# Editing a nanobody against an RTX toxin-activating lysine-acyltransferase

The starting design is a nanobody (VHH) that sits, mainly through CDR2, against helices and neighbouring loops of an RTX toxin-activating lysine-acyltransferase from Gammaproteobacteria.

Target: MNTIRVVCPSCFPDKDWSESEVLGSMVWLWHHDTLRQDATLPEIIGFLMPPIKLRQFILFYDSDRPIGYISWANFNATAESLYKKSHFNLLDNEQYWNCGDRTWIIDYFAPFGDYKKILNLSREMFPRSVVRFLKHKELQSKERTVFLYRGIDVSRAEMHSWDQKYPLGIE

Starting design: QVQLVESGGGLVQPRGSLRLSCAASGFTGKPSRLSWYRQAPGKEREMVSTISIVLGYINYSDSVKGRFTISRDNAKNTVYLHMNSLKPEDTAVYYCNARQRRLSPWGQGTQVTVSS

Backbone model:
Amino acid sequence: MNTIRVVCPSCFPDKDWSESEVLGSMVWLWHHDTLRQDATLPEIIGFLMPPIKLRQFILFYDSDRPIGYISWANFNATAESLYKKSHFNLLDNEQYWNCGDRTWIIDYFAPFGDYKKILNLSREMFPRSVVRFLKHKELQSKERTVFLYRGIDVSRAEMHSWDQKYPLGIE
Amino acid sequence: QVQLVESGGGLVQPRGSLRLSCAASGFTGKPSRLSWYRQAPGKEREMVSTISIVLGYINYSDSVKGRFTISRDNAKNTVYLHMNSLKPEDTAVYYCNARQRRLSPWGQGTQVTVSS
Repeated sequence: MNTIRVVCPSCFPDKDWSESEVLGSMVWLWHHDTLRQDATLPEIIGFLMPPIKLRQFILFYDSDRPIGYISWANFNATAESLYKKSHFNLLDNEQYWNCGDRTWIIDYFAPFGDYKKILNLSREMFPRSVVRFLKHKELQSKERTVFLYRGIDVSRAEMHSWDQKYPLGIE
Repeated sequence: QVQLVESGGGLVQPRGSLRLSCAASGFTGKPSRLSWYRQAPGKEREMVSTISIVLGYINYSDSVKGRFTISRDNAKNTVYLHMNSLKPEDTAVYYCNARQRRLSPWGQGTQVTVSS
């Protein structure tokens, strides 16, 4: 019995979905986070609508309750270099959300604690992908920790080959 | 009680540099946004720079972009504004602002004067 429902237009291009319902569910999830609930409407729209319009997200429900989502960007080398810089602002740079073939998780959010569940499901849904994720230890940190995630069918050696084919820029 | 105290203002020559500090106290938890504003005589208060804690980005007004840098020291609850390549038009009282839920306190301001 699978109680997890997903909305992923890139995975299921023929299935009907609604941008306003997806936005509403994501904003509803933000409301349950003490920092995100203070976001302004321009911040919410600027951060959530680009991946929604581009179909670069997965939204997860436990039955009819949203539990979390993952959103991503597809960078070229220039956008990747800029994104790694401290406090790069995608809100003002919508053109970079889908400009290349270097996929990065931009947001990975599950305010009720379902992080591991939605990540594991995403690896099954994109079994042949390799993606990067930028983990910030502190705001203003010059140090960046880049993590690699791989789909369930990607070996560690294949992931390494991908990483070498798309080397992180110097800076 | 939530308080913001600016310091570091003063008189500086054109092309000079200055670092403003804003010490924050009395917040319960993290503010969602930290900002610097400035107000020149006879003008409205204008945004200089903002850190969005919720989204992890920094924004600058066009007039200071490339010259000013905002930063934060979580350990000291302090926000800085590093001002480089200062111009006479940067002369203003600089104010620190923070936001947390319904609270949006301001500091009392620190004067920056760039002489010719």

Numbering runs sequentially along each chain, without an antibody scheme. Binder Ile53, Val54 and Leu55 cover a largely hydrophobic patch including target Trp30, Leu35, Phe47 and Leu91. Binder Arg33, Ser52 and Tyr57 converge on target Glu43, while binder Ser32 and Arg101 hydrogen-bond to target Asp38.

All structures and outcomes here come from computational prediction, not measurement. Each mutant edits the working design, meaning the best binder sequence so far.

1. Leu55Phe enlarges the residue lying against target Trp30, Glu43, Phe47 and Leu91, and Gly56Arg replaces a glycine grazing target Leu139. Predicted binding is about the same, so neither edit is kept. Phe55 trades target Leu91 for Ala39, and Arg56 meets target His136 and Leu139. Losses nearby may offset this: binder Ser52 releases target Glu43, and binder Ile53 leaves target Leu35.

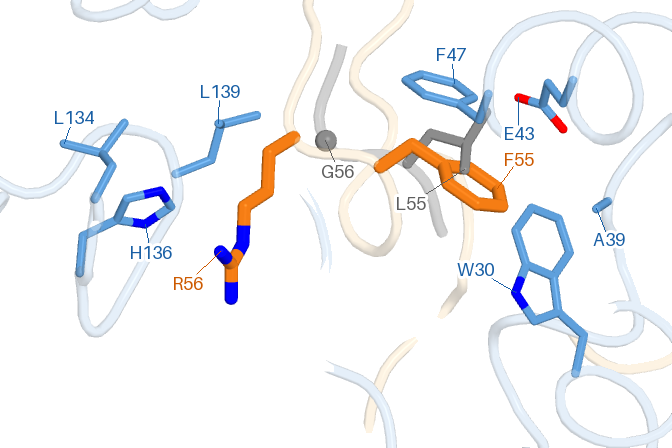
Leu55Phe and Gly56Arg, with old side chains gray, new ones orange, and target residues, including Trp30, Phe47 and His136, blue. The close-ups each come from a single predicted structure, whose polar contacts are dashed; the discussion ignores those that don't recur across predictions.

2. Arg33Tyr removes a salt bridge to target Glu43, and Ile53Lys alters a contact with target Leu35. The modelled interaction holds level, and the working design stands. Tyr33 hydrogen-bonds to target Glu43 and the Asp38 backbone, perhaps compensating for the bridge, while Lys53 still touches Leu35.

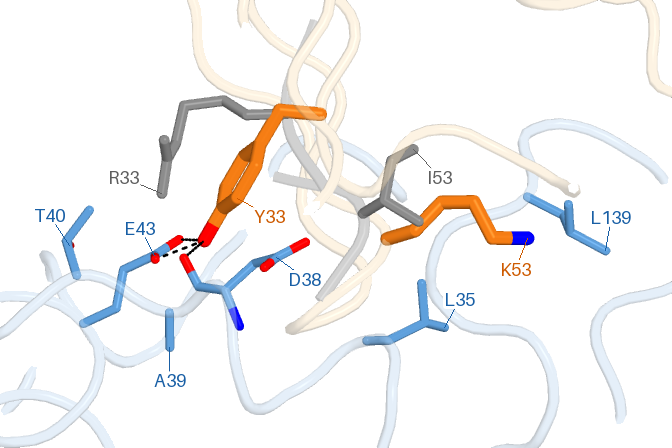
Arg33Tyr and Ile53Lys beside target Leu35, Asp38 and Glu43.

3. Ser52Ala and Tyr57Gly remove two hydroxyls bonded to target Glu43, along with a ring resting on target Asn89 and Leu91. Predicted affinity falls. The model cannot place this mutant reliably; the missing bonds, the missing ring or a floppier loop could each contribute.

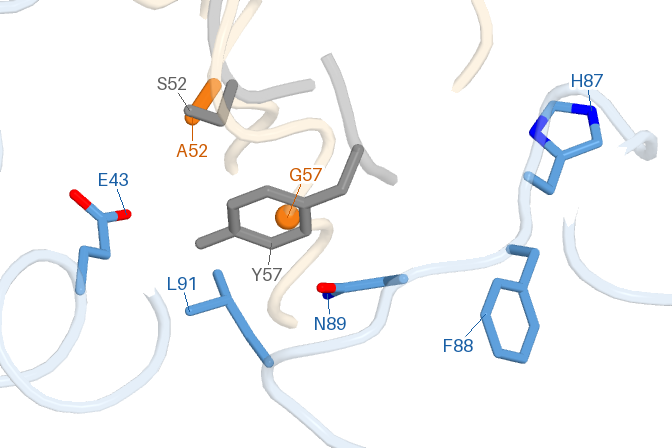
Ser52Ala and Tyr57Gly near target Glu43, Asn89 and Leu91.

4. Leu55Ile reshapes the side chain in the target's Trp30 patch, and Gly56Asp adds an acid where glycine brushes target Leu139. Predicted affinity hardly moves, and both edits are dropped. Ile55 keeps leucine's partners, while Asp56 hydrogen-bonds to target His136 and forms a salt bridge with target Arg144. Binder Tyr57 loses its bond to target Glu43, possibly cancelling any benefit.

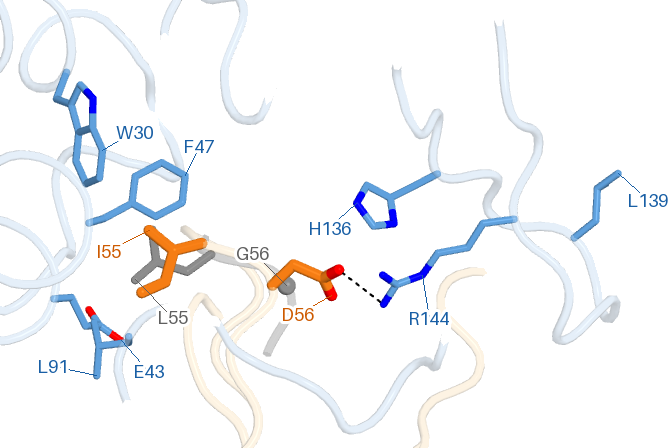
Leu55Ile and Gly56Asp with target Trp30, His136 and Arg144.

5. Ile51Ser and Ile53Met replace residues touching target Leu139 and Leu35, respectively. By the model, the mutant is about as likely to bind, and it is not adopted. Both new residues touch Leu139, and binder Asn59 and Ser71 reach target Asn89 and Gln140. Binder Tyr57 again loses its bond to target Glu43, suggesting an even exchange.

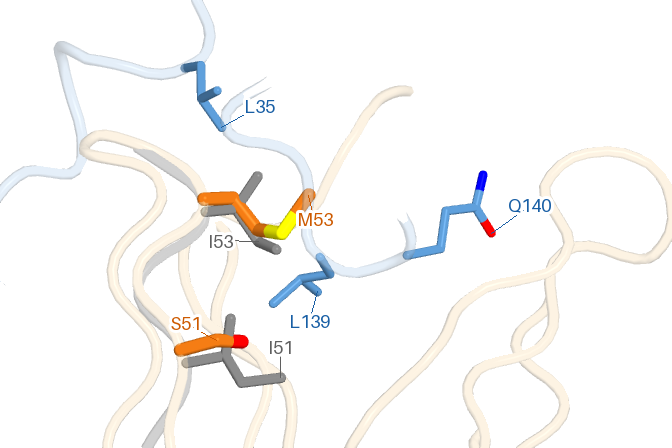
Ile51Ser and Ile53Met near target Leu35, Leu139 and Gln140.

6. Ser32Arg puts a long, positive side chain where serine hydrogen-bonds to target Asp38. Predicted binding is far weaker. No dependable arrangement emerges; despite its complementary charge, arginine probably needs more room than this site offers.

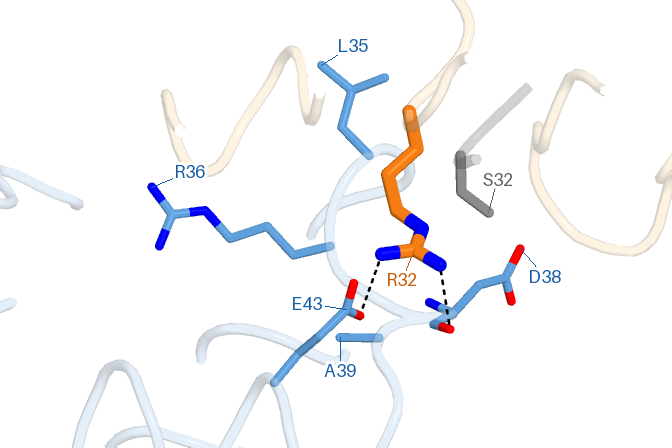
Ser32Arg beside target Leu35, Arg36 and Asp38.

7. Arg33Leu gives up the salt bridge to target Glu43, and Leu55Tyr changes the residue against target Trp30 and Phe47. The modelled interaction gets much weaker, leaving the binder's placement uncertain. Leucine's side chain cannot hydrogen-bond to the acid, and tyrosine may bury a hydroxyl unfavorably, but their effects cannot be separated.

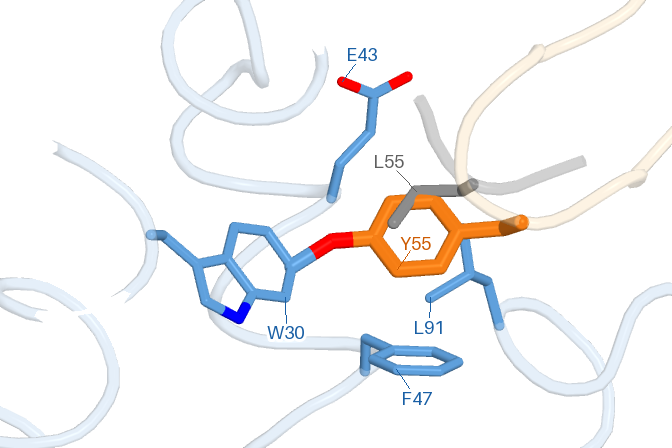
Leu55Tyr among target Trp30, Glu43, Phe47 and Leu91.

8. Arg33His exchanges the same salt-bridging arginine for a compact, polar ring. Predicted affinity rises, and His33 enters the working design. It both hydrogen-bonds to target Glu43 and lies against it, suggesting that a close polar fit matters more than charge. Tyrosine makes similar contacts without a gain in mutant 2, though it is bulkier and accompanies another edit.

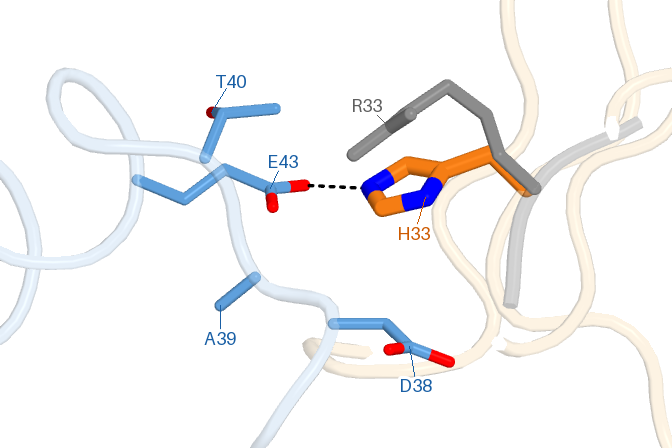
Arg33His with target Asp38, Thr40 and Glu43.

9. Leu55Asn makes the contact with the target's Trp30 patch polar, and Tyr57Trp replaces a ring that bonds to target Glu43 and touches Asn89 and Leu91. The model finds this mutant less likely to bind. Trp57 extends to target Gly46 and Phe47 but lacks the hydrogen bond, while Asn55 retains only Phe47. The broader ring apparently cannot cover these losses.

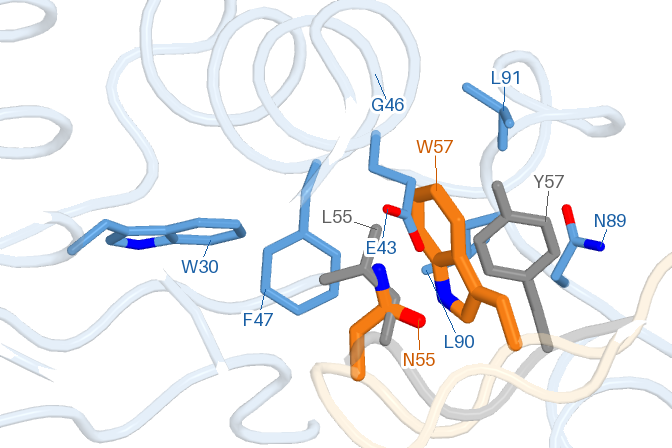
Leu55Asn and Tyr57Trp near target Trp30, Gly46 and Phe47.

10. Leu55Phe and Tyr57His edit the same pair, which share contacts with target Glu43 and Leu91. Predicted binding weakens. His57 hydrogen-bonds to target Asp92 and the Phe55 backbone to target Asn89, but Phe55 loses Glu43 and Leu91, and binder Arg99 loses its bond to the target Asp38 backbone. The phenyl ring may shift how the binder sits.

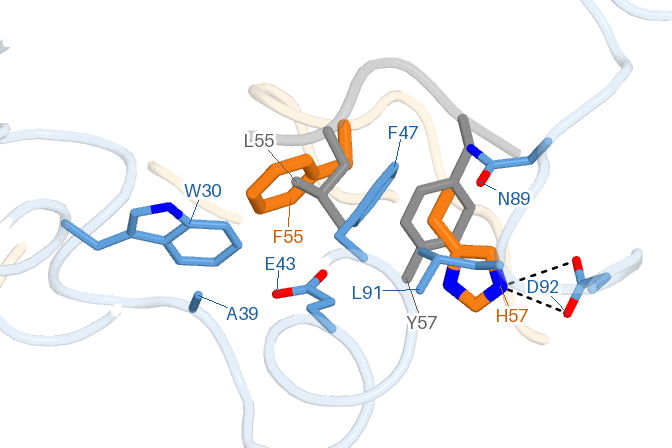
Leu55Phe and Tyr57His with target Phe47, Asn89 and Asp92.

11. His33Asn shortens the residue that bonds to and rests on target Glu43. The modelled interaction gets weaker. Asn33 scarcely reaches the acid, and binder Tyr57 no longer lies against it. New links from binder Arg99 to target Glu43 and binder Arg72 to target Gln140 seem a poor substitute for histidine's fit.

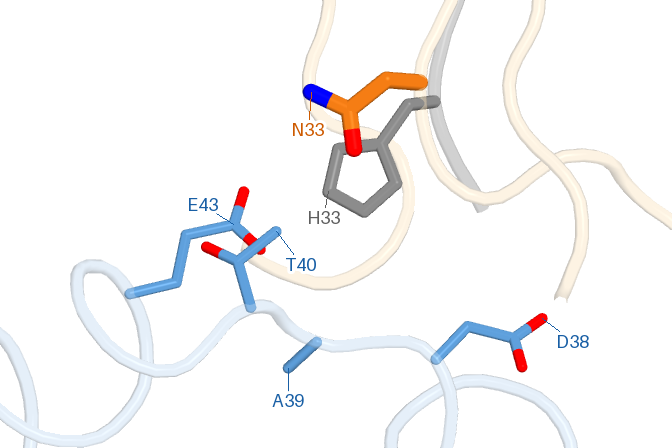
His33Asn beside target Asp38, Thr40 and Glu43.

12. Gly56Asp replaces a glycine skimming target Ser86 and Leu139, and Arg101Gly strips the side chain from a CDR3 residue whose backbone bonds to target Asp38. Predicted binding is stronger, and both edits are carried forward. Asp56 settles against target Lys137 and Leu139, while Gly101 preserves the backbone bond. The acid may suit its basic surroundings, but it also appears in mutant 4 without a gain, and neither edit can be credited alone.

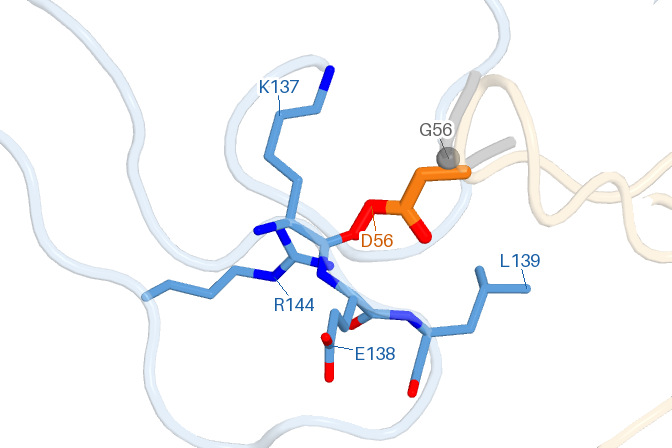
Gly56Asp near target Lys137, Leu139 and Arg144.

13. Ser32Arg enlarges the residue touching target Asp38, and Asp56Leu removes the charge beside target Lys137 and Leu139. Predicted affinity falls sharply, with no trustworthy placement. Arg32 may be explanation enough, given mutant 6, so leucine's effect remains unknown.

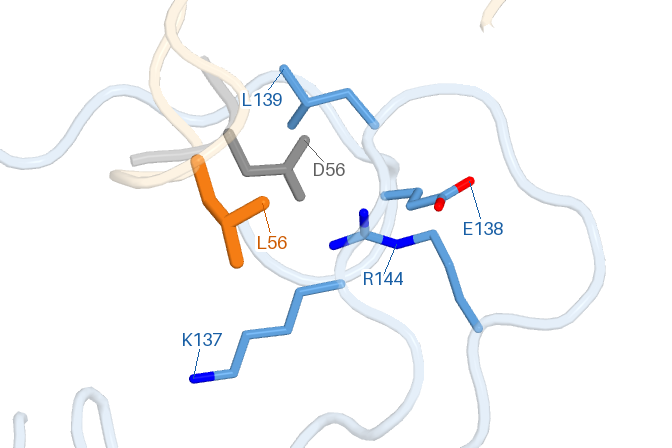
Asp56Leu with target Lys137, Leu139 and Arg144.

14. Ser52Tyr adds bulk where serine bonds to target Glu43, and Asp56Asn neutralizes the residue against target Lys137 and Leu139. This mutant is far less likely to bind, by the model. Tyr52 bonds instead to the target backbone at Leu35 and Arg36, and Asn56 to that of Ser86. Binder Ser32 and His33 gain contacts, but binder Val54 leaves target Ala39 and binder Tyr57 loses its Glu43 bond, suggesting that the added ring displaces CDR2.

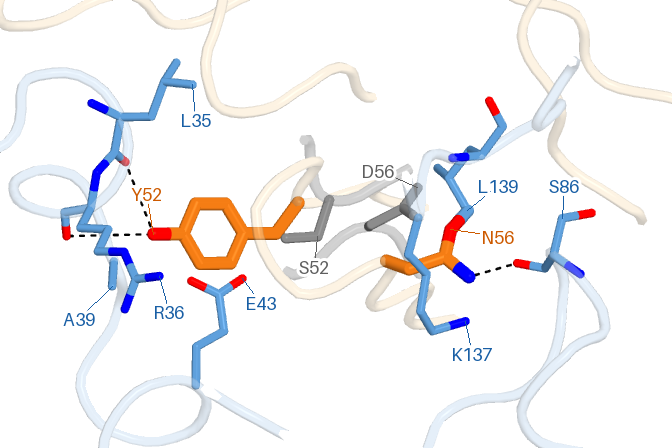
Ser52Tyr and Asp56Asn near target Leu35, Arg36, Glu43 and Ser86.

15. Leu55Lys brings a charge to the contact with the target's Trp30 patch, and Gly101His adds a ring where the backbone bonds to target Asp38. Predicted binding becomes much weaker. The model settles on no reliable complex; burying lysine is a plausible cause, although His101 may contribute.

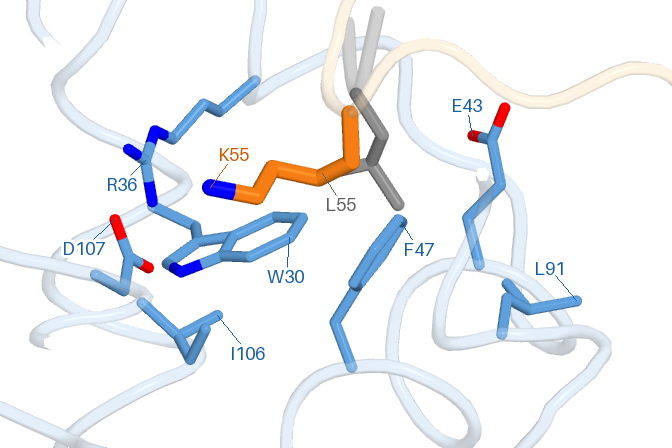
Leu55Lys among target Trp30, Phe47 and Leu91.

16. Ser32Glu swaps the serine touching target Asp38 for an acid. The modelled interaction weakens greatly, and new contacts cannot be assigned. Charge repulsion is possible, but arginine is also costly here, making size the likelier common cause.

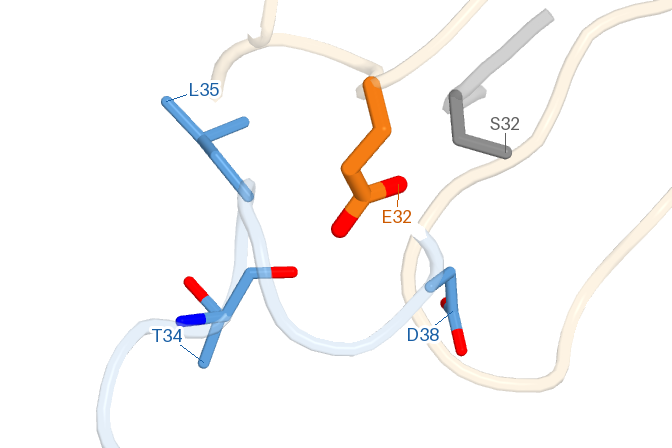
Ser32Glu beside target Thr34, Leu35 and Asp38.

17. Leu55Val trims the residue against target Trp30, Glu43, Phe47 and Leu91, and Tyr57His replaces a hydrogen-bond partner of Glu43. Predicted affinity rises, and both edits join the working design. Val55 keeps leucine's partners, His57 bonds to target Asp92, the backbones of binder Val55 and Asp56 bond to target Asn89, and binder Arg99 leans on target Asp38. Valine may let the loop seat better than phenylalanine does in mutant 10, although those mutants also differ at positions 56 and 101.

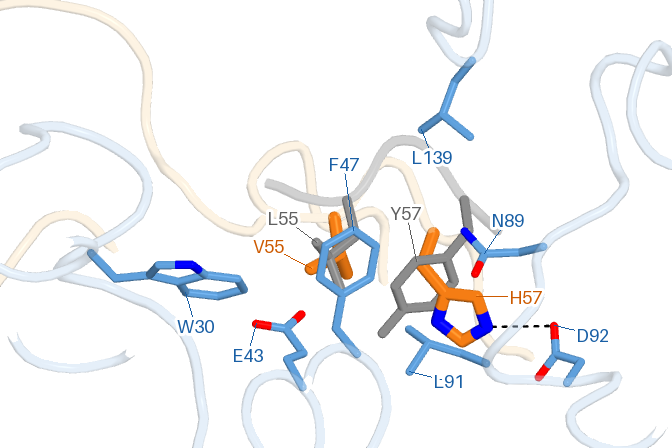
Leu55Val and Tyr57His with target Trp30, Asn89 and Asp92.

The best design overall carries Arg33His, Leu55Val, Gly56Asp, Tyr57His and Arg101Gly. Its predicted binding is far stronger than the starting design's, and its interface is modelled with confidence.

Final design: QVQLVESGGGLVQPRGSLRLSCAASGFTGKPSHLSWYRQAPGKEREMVSTISIVVDHINYSDSVKGRFTISRDNAKNTVYLHMNSLKPEDTAVYYCNARQGRLSPWGQGTQVTVSS

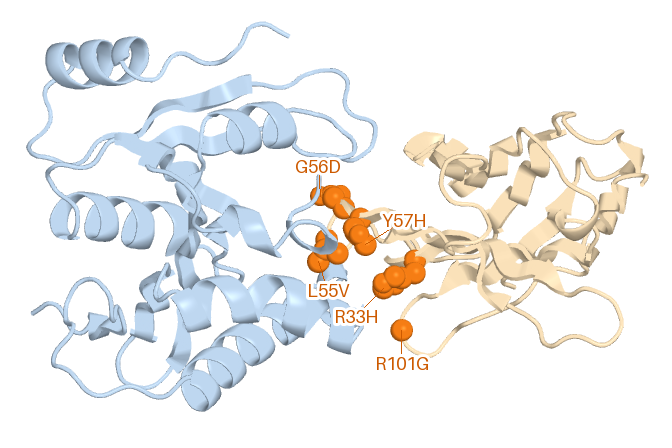
The final complex, with the target pale blue, the binder pale orange and side chains that differ from the start as orange spheres.

Against this target, the predictions favor a CDR2 with an aliphatic tip: binder Ile53 and Val54 on target Leu35, and Val55 against target Trp30, Phe47 and Leu91. Around it they favor compact polar residues, with binder His33 and Ser52 bonding to target Glu43, binder His57 reaching target Asp92, and binder Asp56 beside target Leu139. Near target Asp38, binder position 32 is best kept small, and a backbone bond appears sufficient at binder position 101. Support for Val55 with His57, and for Asp56 with Gly101, applies to each as a pair.

In the binder, the predictions disfavor long, charged residues at 32 and asparagine at 33. Less certainly, since the evidence comes from paired edits, they also disfavor polar or charged residues at 55, a bulky ring at 52, and removing the hydrogen-bonding groups at 52 and 57 together.